# Mutating an antibody against a methyltransferase DNA-binding domain protein

The target is an Acidobacteriota protein containing a methylated-DNA-[protein]-cysteine S-methyltransferase DNA-binding domain.

Target sequence: MLLPIERAIRAIPRGKVSTYGAIARAAGFPGAARQVAKVLRRSFGLPWQRVLGAGGEIKLRGDSAIEQRLRLEAEGVRFRGRKVDMKAHEFKALRLKK

Starting antibody Fv: VH: EVQLVQSGAEVKKPGESLKISCKGSGYTFTIYRIAWVRQMPGKGLEWMGMIFPAISYIRYSPSFQGQVTISADKSITTAYLQWSSLKASDTAMYYCARSGDDGYNLLAYWGQGTLVTVSS VL: DIVMTQTPLSSPVTLGQPASISCRSSQSLEDDDIFVRLSWLQQRPGQPPRLLIYKGSNRFSGVPDRFSGSGAGTDFTLKISRVEAEDVGVYYCMQSLESPYTFGGGTKVEIK

Folding the sequences together gives this model.
Amino acid sequence: MLLPIERAIRAIPRGKVSTYGAIARAAGFPGAARQVAKVLRRSFGLPWQRVLGAGGEIKLRGDSAIEQRLRLEAEGVRFRGRKVDMKAHEFKALRLKK
Amino acid sequence: EVQLVQSGAEVKKPGESLKISCKGSGYTFTIYRIAWVRQMPGKGLEWMGMIFPAISYIRYSPSFQGQVTISADKSITTAYLQWSSLKASDTAMYYCARSGDDGYNLLAYWGQGTLVTVSS
Amino acid sequence: DIVMTQTPLSSPVTLGQPASISCRSSQSLEDDDIFVRLSWLQQRPGQPPRLLIYKGSNRFSGVPDRFSGSGAGTDFTLKISRVEAEDVGVYYCMQSLESPYTFGGGTKVEIK
Repeated sequence: MLLPIERAIRAIPRGKVSTYGAIARAAGFPGAARQVAKVLRRSFGLPWQRVLGAGGEIKLRGDSAIEQRLRLEAEGVRFRGRKVDMKAHEFKALRLKK
Repeated sequence: EVQLVQSGAEVKKPGESLKISCKGSGYTFTIYRIAWVRQMPGKGLEWMGMIFPAISYIRYSPSFQGQVTISADKSITTAYLQWSSLKASDTAMYYCARSGDDGYNLLAYWGQGTLVTVSS
Repeated sequence: DIVMTQTPLSSPVTLGQPASISCRSSQSLEDDDIFVRLSWLQQRPGQPPRLLIYKGSNRFSGVPDRFSGSGAGTDFTLKISRVEAEDVGVYYCMQSLESPYTFGGGTKVEIK
């Protein structure tokens, strides 16, 4: 479970994003969005900033939320209000079939 | 490599102003927070506050609110800690520290420290 | 503010023997997730602090595996399995759950 989820997260390129639910589905574990969160928190070096809640919402709070937004903006990711512009930035090729 | 290089030691008198610096290199300066930490002689560590340089978002510990000013200059990748009027009780070692890559508010990288001595 | 209490204040140890440092917080350091907002720092004599452990148990880059962190909720432990001469210094726990971030009072590890 951990390795497929890690691989799916690492596949998200700079300037693109995905959601916890979409990553879980792409890794073969639909409905396992909480496991994606666990992988992000336990792993080192994953592009954690590229993972969002449904609709492009930043789920982190406080100073971490500010940091996530700043890192995404430095990657060229645009926001519409408090949410990422998912039409422009969602990584649609996350289904990892090669 | 990530480096934080602080300005040199200062010897000041009460009532004088002071601005000390922390120059970051080896990373994208604007997207990481810089914190300031005080260590009084023979004492532990105290978090004074932090800044996100990209948006000048500043948060102070209540113990330091109104006592110091935190700022940054993005063009030279430098954060600052400033007093308008020093007191003898400001004698301490001052560290800057940068957040880590994880986004979990850790103090991952530290400057070498700036010793400030305030005496009459 | 979250109060961080460390024990012992001083931990003299024989080279090669283990050391154990305790940290207690005035409230749970777990956020909405399964891990803790607790870090351990080492300050060698005359040096700035350096990060050892974050997220309660994760070793930072370059930290030897003789350092381990454990605990949950309000009670946390840093262990050094076999103390080396370079491990002399003061160790601090720090919470990063809520601003202002706060530190324990420190534990001095020294060779006897």

The site includes a target helix carrying acidic D63 and E67 alongside I66, L70 and R71, and another stretch presenting basic R41 and R42 and aromatic F44. Antibody residues are marked VH or VL, and unmarked residues belong to the target. Numbering is sequential along each chain.

All structures and binding outcomes here are model predictions, so experiments might show something different.

## VH N105G

Against the starting design, our current lead, the VH N105G mutant ties on predicted affinity. This CDR-H3 asparagine only grazes D63 and S64, so there is probably little to lose. Glycine makes no lasting contact, while neighboring VH Y104 settles against L60.

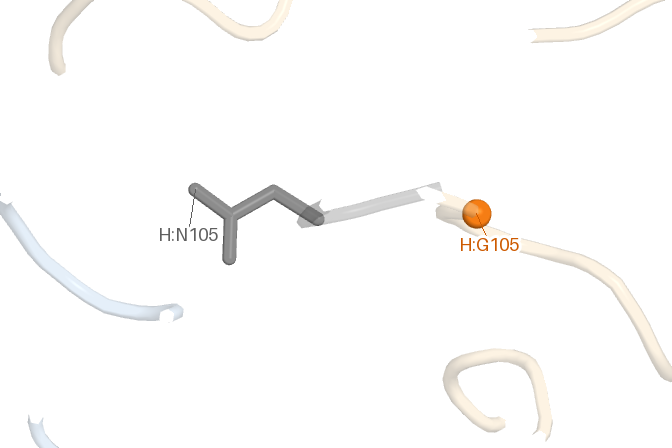
VH N105G, overlaid on the new pose, with old side chains gray, new ones orange and target residues blue, though none is close enough to appear here. In every panel, a dashed line is a polar contact in that particular model; the text counts only contacts that most of the models share.

## VH R59L

From what the model says, VH R59L likely has little effect on binding. The CDR-H2 arginine forms a salt bridge with D63, which leucine merely brushes. That charge pair appears dispensable in this design.

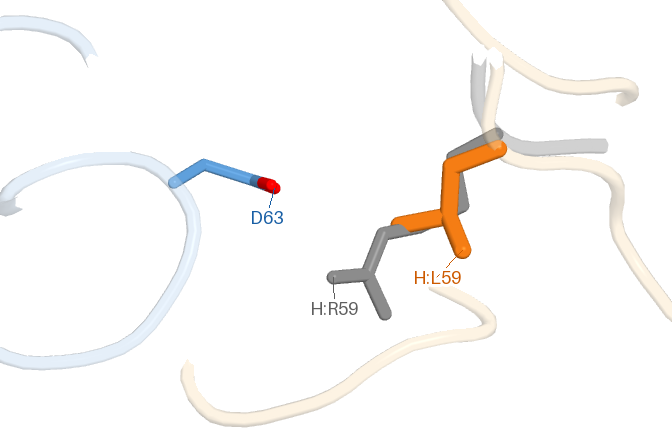
VH R59L beside target D63.

## VH N105M and VL N58Y

With VH N105M and VL N58Y, predicted affinity holds steady. Methionine reaches F44, replacing faint contact with D63 and S64. In CDR-L2, tyrosine rests against R42, where asparagine hydrogen-bonds to the backbone. The larger side chains bring no net benefit, and neither is kept.

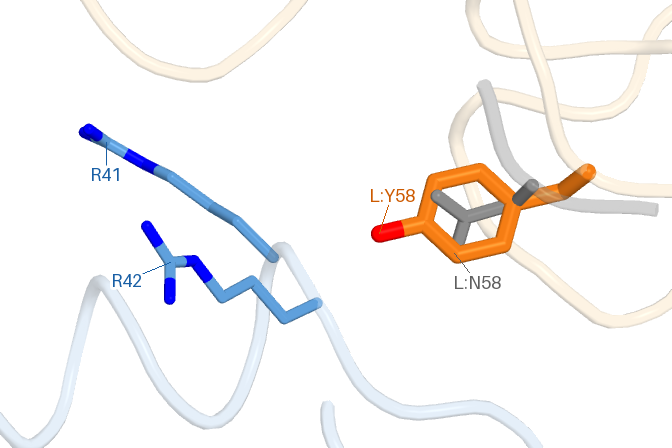
VL N58Y beside target R41 and R42.

## VH F52L and VH A54E

Compared with the current lead, the binder carrying VH F52L and VH A54E shows essentially no change in predicted affinity. In CDR-H2, phenylalanine lies against D63, I66, E67 and L70, whereas leucine has no stable contact. Glutamate gives up alanine's contact with L70 and just reaches A74.

The lost contacts do not explain a tie. New packing elsewhere, VH I55 on L70 and VH D101 on F44, may compensate.

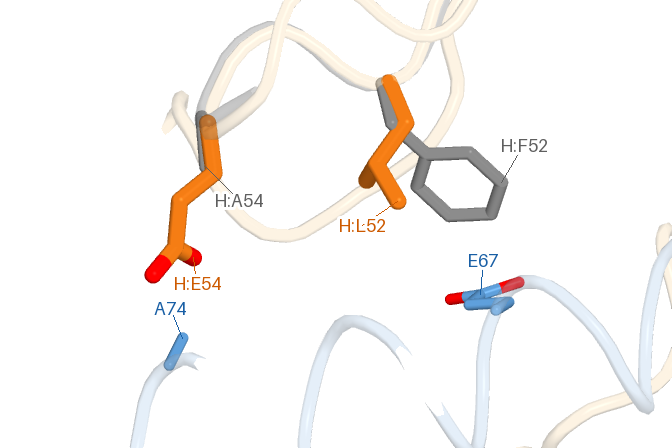
VH F52L and VH A54E, overlaid on the new pose, with target E67 and A74.

## VH T30W and VH F52H

Against the current lead, the mutant with VH T30W and VH F52H loses on predicted affinity. The original CDR-H1 threonine skims L70, while phenylalanine covers the helix from D63 to L70. The mutant cannot be placed reliably, so its contacts are unknown. Tryptophan's bulk or histidine's polarity could be responsible.

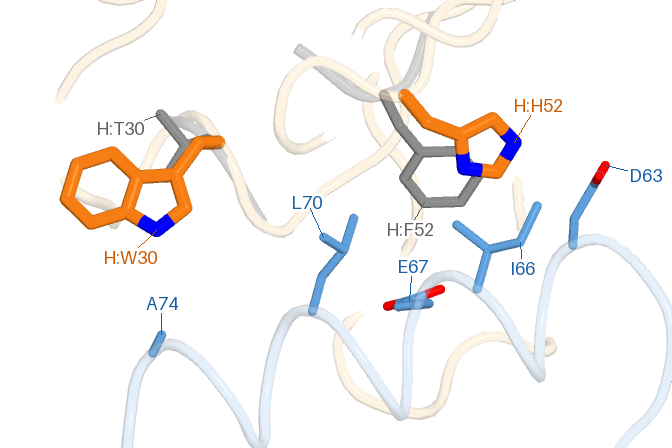
VH T30W and VH F52H, laid onto the earlier pose, with target D63, I66, E67, L70 and A74.

## VH N105R and VL D33Y

The model suggests that VH N105R with VL D33Y diminishes binding. Tyrosine removes the charge that pairs CDR-L1 with R41, and arginine adds a long, positive side chain where asparagine hardly meets D63 and S64. Either might hurt, but there is no dependable mutant pose to inspect.

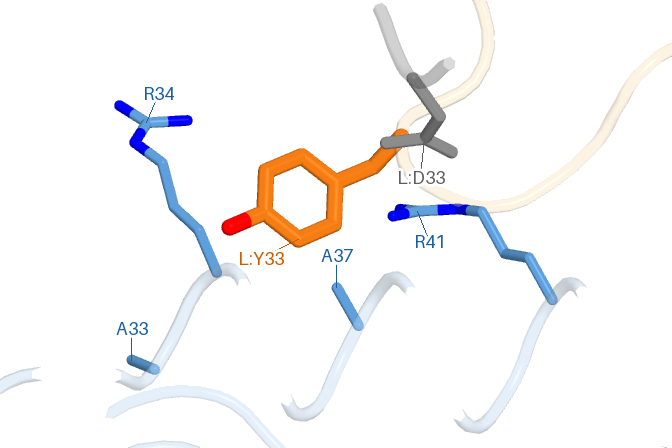
VL D33Y, laid onto the earlier pose, with target A33, R34, A37 and R41.

## VH R33F

When the binder takes on VH R33F, its predicted affinity rises. The CDR-H1 arginine forms salt bridges with D63 and E67, while phenylalanine simply leans on E67. Nearby, VH I55 and VH Y57 gain L70, VH F52 trades D63 for R71, and VH I31 releases L70 and R71.

Burying charged groups costs them their favorable contact with water, so aromatic packing may be the better bargain here. This mutant becomes the current lead.

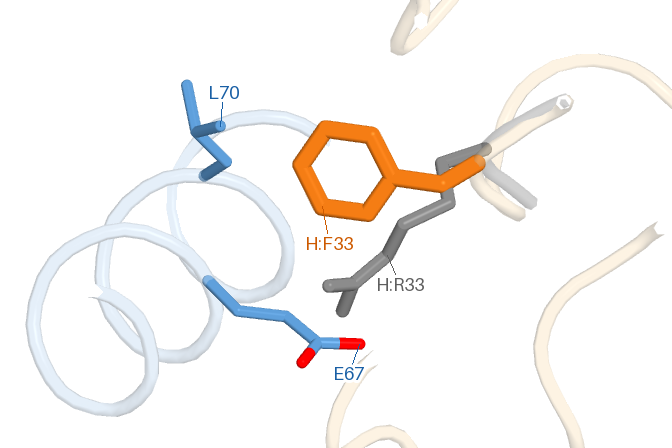
VH R33F, overlaid on the new pose, with target E67 and L70.

## VH F33R and VH F52L

Compared with the current lead, the binder carrying VH F33R and VH F52L shows a loss of predicted affinity. Arginine recovers its salt bridges with D63 and E67, leucine keeps L70 but misses R71, and VH Y57 leaves L70. Undoing the previous gain could account for the drop, so leucine's share is unclear.

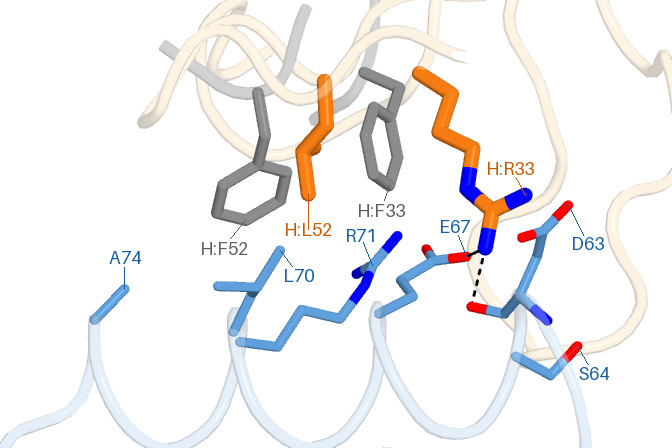
VH F33R and VH F52L with target D63, S64, E67, L70, R71 and A74.

## VL F35Q and VL K55Q

The mutant with VL F35Q and VL K55Q ties with the current lead on computed affinity. In CDR-L1, phenylalanine touches L40, R41 and L60, and glutamine retains only L60. In CDR-L2, glutamine stays against R41 but lacks lysine's hydrogen bond to the L40 backbone. VL V36 also meets R41 now, perhaps offsetting the losses.

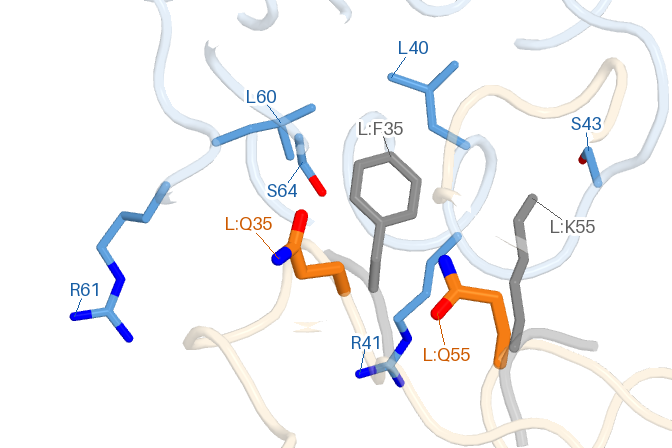
VL F35Q and VL K55Q with target L40, R41, S43, L60, R61 and S64.

## VH I55F and VL R37Y

According to the model, VH I55F with VL R37Y likely enhances binding by a large margin. Isoleucine in CDR-H2 reaches only L70, while phenylalanine extends to E73 and A74 too. In CDR-L1, tyrosine replaces arginine's hydrogen bond to S64 with one to the R61 backbone.

The phenyl ring may cover the helix better, and removing a positive charge near R61 may also help. This mutant cannot separate the effects, and both mutations enter the current lead.

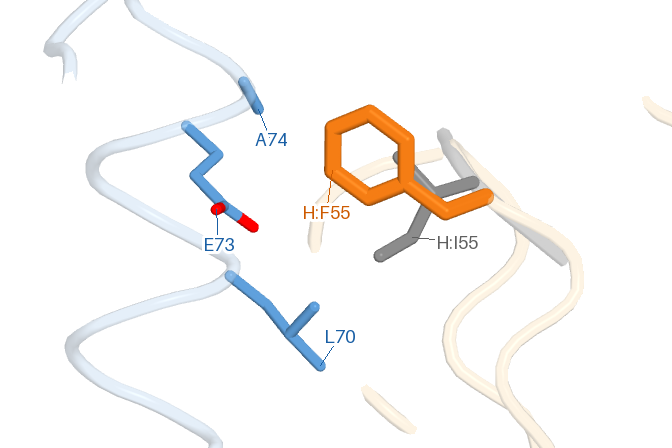
VH I55F with target L70, E73 and A74.

## VH Y104A and VH L106K

With VH Y104A and VH L106K in CDR-H3, modelled affinity rises. Alanine gives up tyrosine's packing on L60 and its backbone hydrogen bond to E67, and only grazes S64. Lysine replaces a leucine that has no lasting target contact, adding a hydrogen bond to S64 and a salt bridge with E67. Elsewhere, the VH D101 backbone pairs with that of G45, and VH Y109 meets F44.

Giving E67 a positive partner is a plausible benefit, though the smaller alanine may also let the loop settle. Both mutations are carried forward.

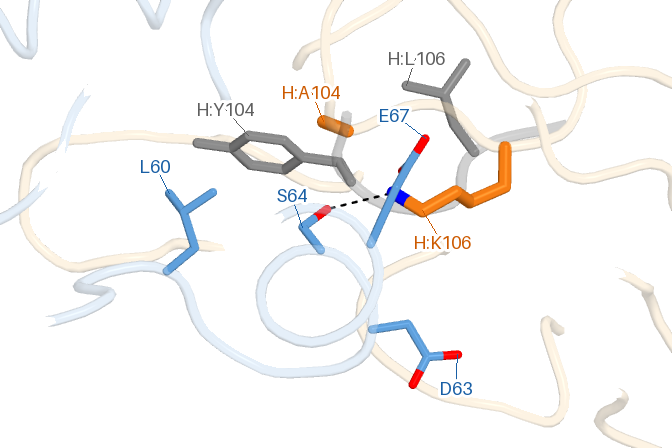
VH Y104A and VH L106K with target L60, D63, S64 and E67.

## VH D102N and VL N58D

Relative to the current lead, the binder carrying VH D102N and VL N58D shows a drop in predicted affinity. The CDR-H3 residue leaves F44 and barely reaches W48. In CDR-L2, aspartate loses asparagine's hydrogen bond to the R41 backbone and its packing on R42, forming no salt bridge with either. VH Y109 also leaves F44, so a looser fit along this stretch may be the cause.

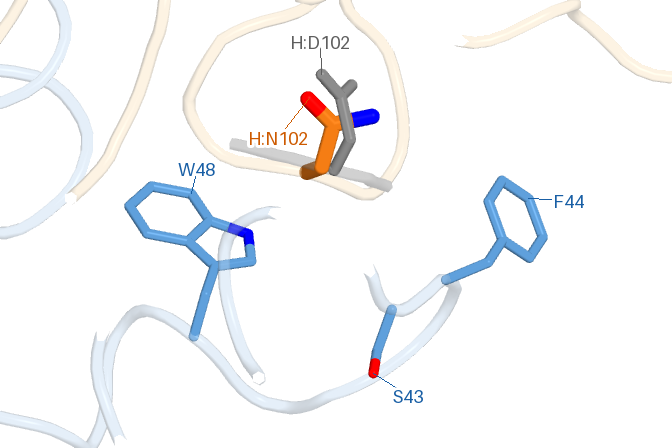
VH D102N with target S43, F44 and W48.

## VH Y109D and VL S99A

Against the current lead, the mutant with VH Y109D and VL S99A ties on predicted affinity. Aspartate loses the CDR-H3 tyrosine's contact with F44. In CDR-L3, alanine lacks the hydroxyl that bonds to D63 but preserves the backbone hydrogen bond. Both side chains seem replaceable, perhaps because F44 and D63 have other partners.

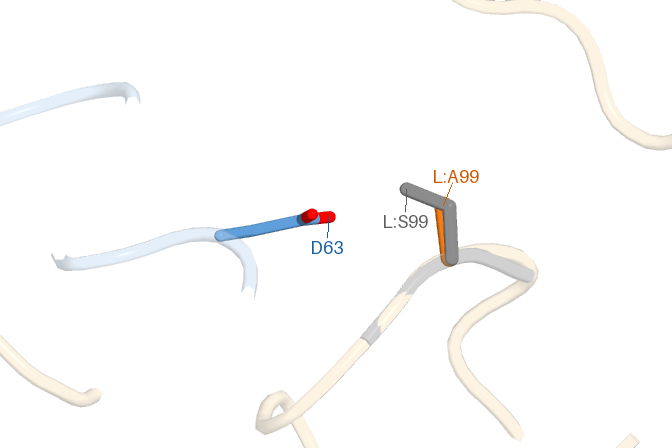
VL S99A beside target D63.

## VH F55I and VL D32Q

The model indicates that VH F55I with VL D32Q likely leaves binding about the same. Isoleucine retains L70 but loses E73 and A74, while the CDR-L1 residue only skims R41 in either form. This hints that VL R37Y matters to the earlier large gain, although it is not tested alone.

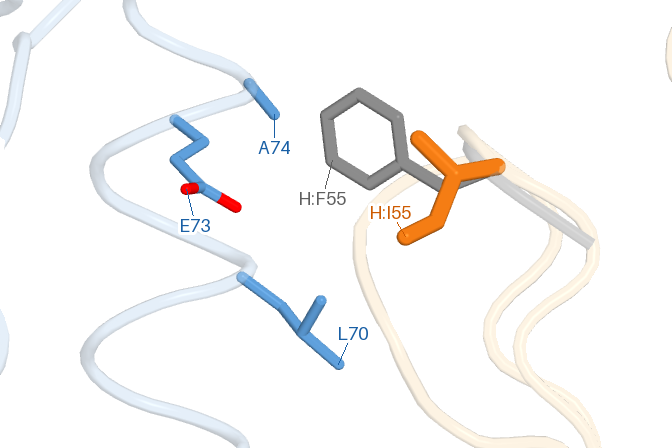
VH F55I beside target L70, E73 and A74.

## VH K106R

When VH K106R is introduced, predicted affinity holds steady. Arginine preserves lysine's hydrogen bond to S64 and salt bridge with E67, and also rests against D63. Either long, positive side chain appears to suit this spot. The current lead keeps lysine.

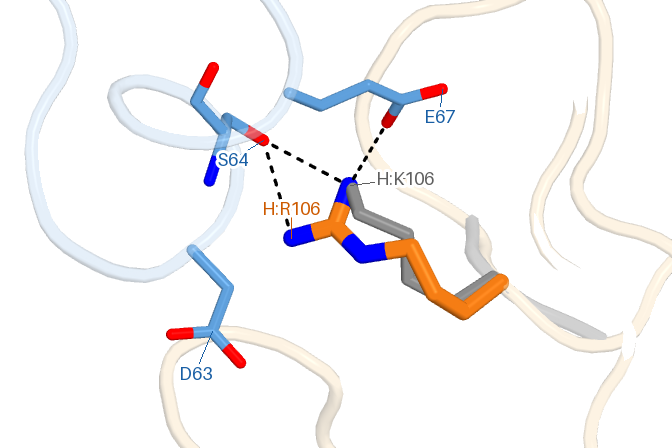
VH K106R with target D63, S64 and E67.

## VH F55I and VL D31K

Compared with the current lead, the binder carrying VH F55I and VL D31K shows no real change in computed affinity. Isoleucine again keeps only L70. In CDR-L1, aspartate touches L60 and R61 and hydrogen-bonds to the R61 backbone, whereas lysine scarcely reaches R61. Neighboring VL D32 takes over those contacts, which may explain why the charge reversal is tolerated.

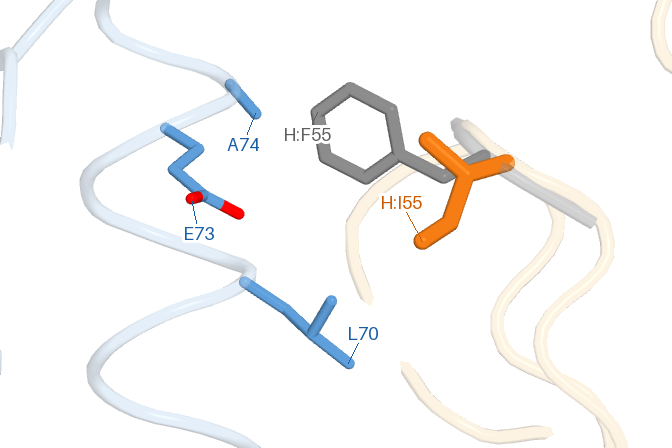
VH F55I shown with target L70, E73 and A74.

## VH Y32D and VL K55W

The mutant with VH Y32D and VL K55W loses heavily to the current lead on predicted affinity. Where the CDR-H1 tyrosine brushes R71, aspartate forms a salt bridge, but it also sits near negatively charged E67. Tryptophan stays against R41 without lysine's hydrogen bonds to the L40 and S43 backbones. VH D101 loses F44 and G45 as well.

Charge repulsion could be to blame. So could tryptophan's bulk, since the smaller glutamine is tolerated at VL 55 in an earlier mutant.

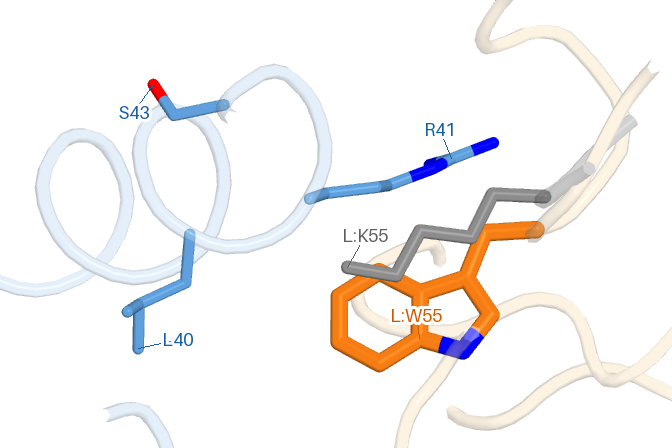
VL K55W with target L40, R41 and S43.

## VH F52L and VH F55I

From what the model says, VH F52L with VH F55I likely diminishes binding sharply. Both smaller side chains still touch L70, but their contacts with R71, E73 and A74 disappear. VH F33 and VH Y57 also slip off L70.

Each mutation has appeared in a tie, with other partners. The aromatic cluster may therefore withstand losing one of these rings but not both, although the backgrounds differ.

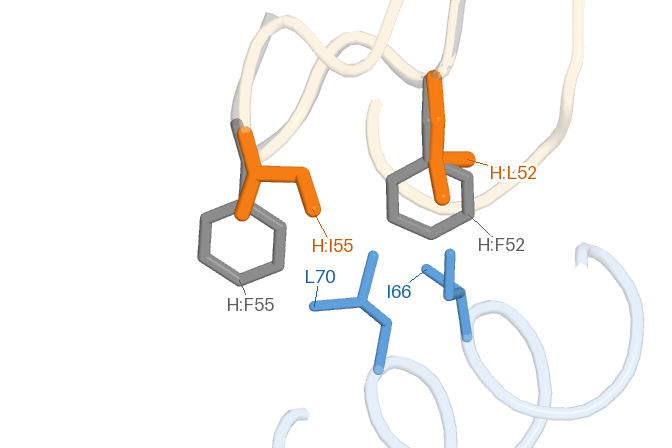
VH F52L and VH F55I, overlaid on the new pose, with target I66 and L70.

## What this target wants from a binder

The best design in the series carries VH R33F, VH I55F, VH Y104A, VH L106K and VL R37Y. It is predicted to bind far better than the start, and its interface is modelled with confidence.

Final sequence: VH: EVQLVQSGAEVKKPGESLKISCKGSGYTFTIYFIAWVRQMPGKGLEWMGMIFPAFSYIRYSPSFQGQVTISADKSITTAYLQWSSLKASDTAMYYCARSGDDGANKLAYWGQGTLVTVSS VL: DIVMTQTPLSSPVTLGQPASISCRSSQSLEDDDIFVYLSWLQQRPGQPPRLLIYKGSNRFSGVPDRFSGSGAGTDFTLKISRVEAEDVGVYYCMQSLESPYTFGGGTKVEIK

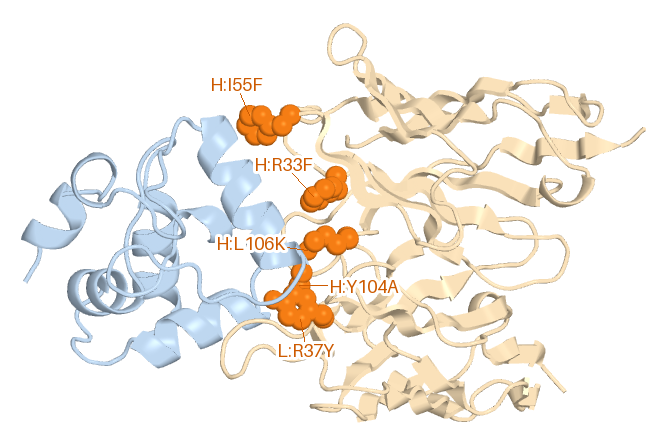
The final complex, with the target pale blue, the binder pale orange and side chains that differ from the start as orange spheres.

The predictions favor aromatic side chains around L70, supplied by VH F33, VH F52, VH F55 and VH Y57. The cleanest evidence is at VH 33, where phenylalanine alone outranks a salt-bridging arginine. Beside this cluster, they favor lysine or arginine at VH 106 to meet S64 and E67, in a loop that also has alanine at VH 104. Tyrosine at VL 37, which finally rests against S64, belongs to the pair with the largest predicted gain.

Along the other stretch, VH D101 and VH D102 lie against F44, while polar VL K55 and VL N58 hydrogen-bond to the target backbone. There appears to be more freedom at VH 59, VH 109, VL 31, VL 32, VL 35 and VL 99.

The predictions argue against removing the rings at VH 52 and VH 55 together, combining an acid at VH 32 with tryptophan at VL 55, or pairing VH D102N with VL N58D. They also disfavor VH T30W with VH F52H, and VH N105R with VL D33Y. Overall, they favor aromatic cover over L70, a positive partner for E67 from CDR-H3, and an undisturbed fit around F44.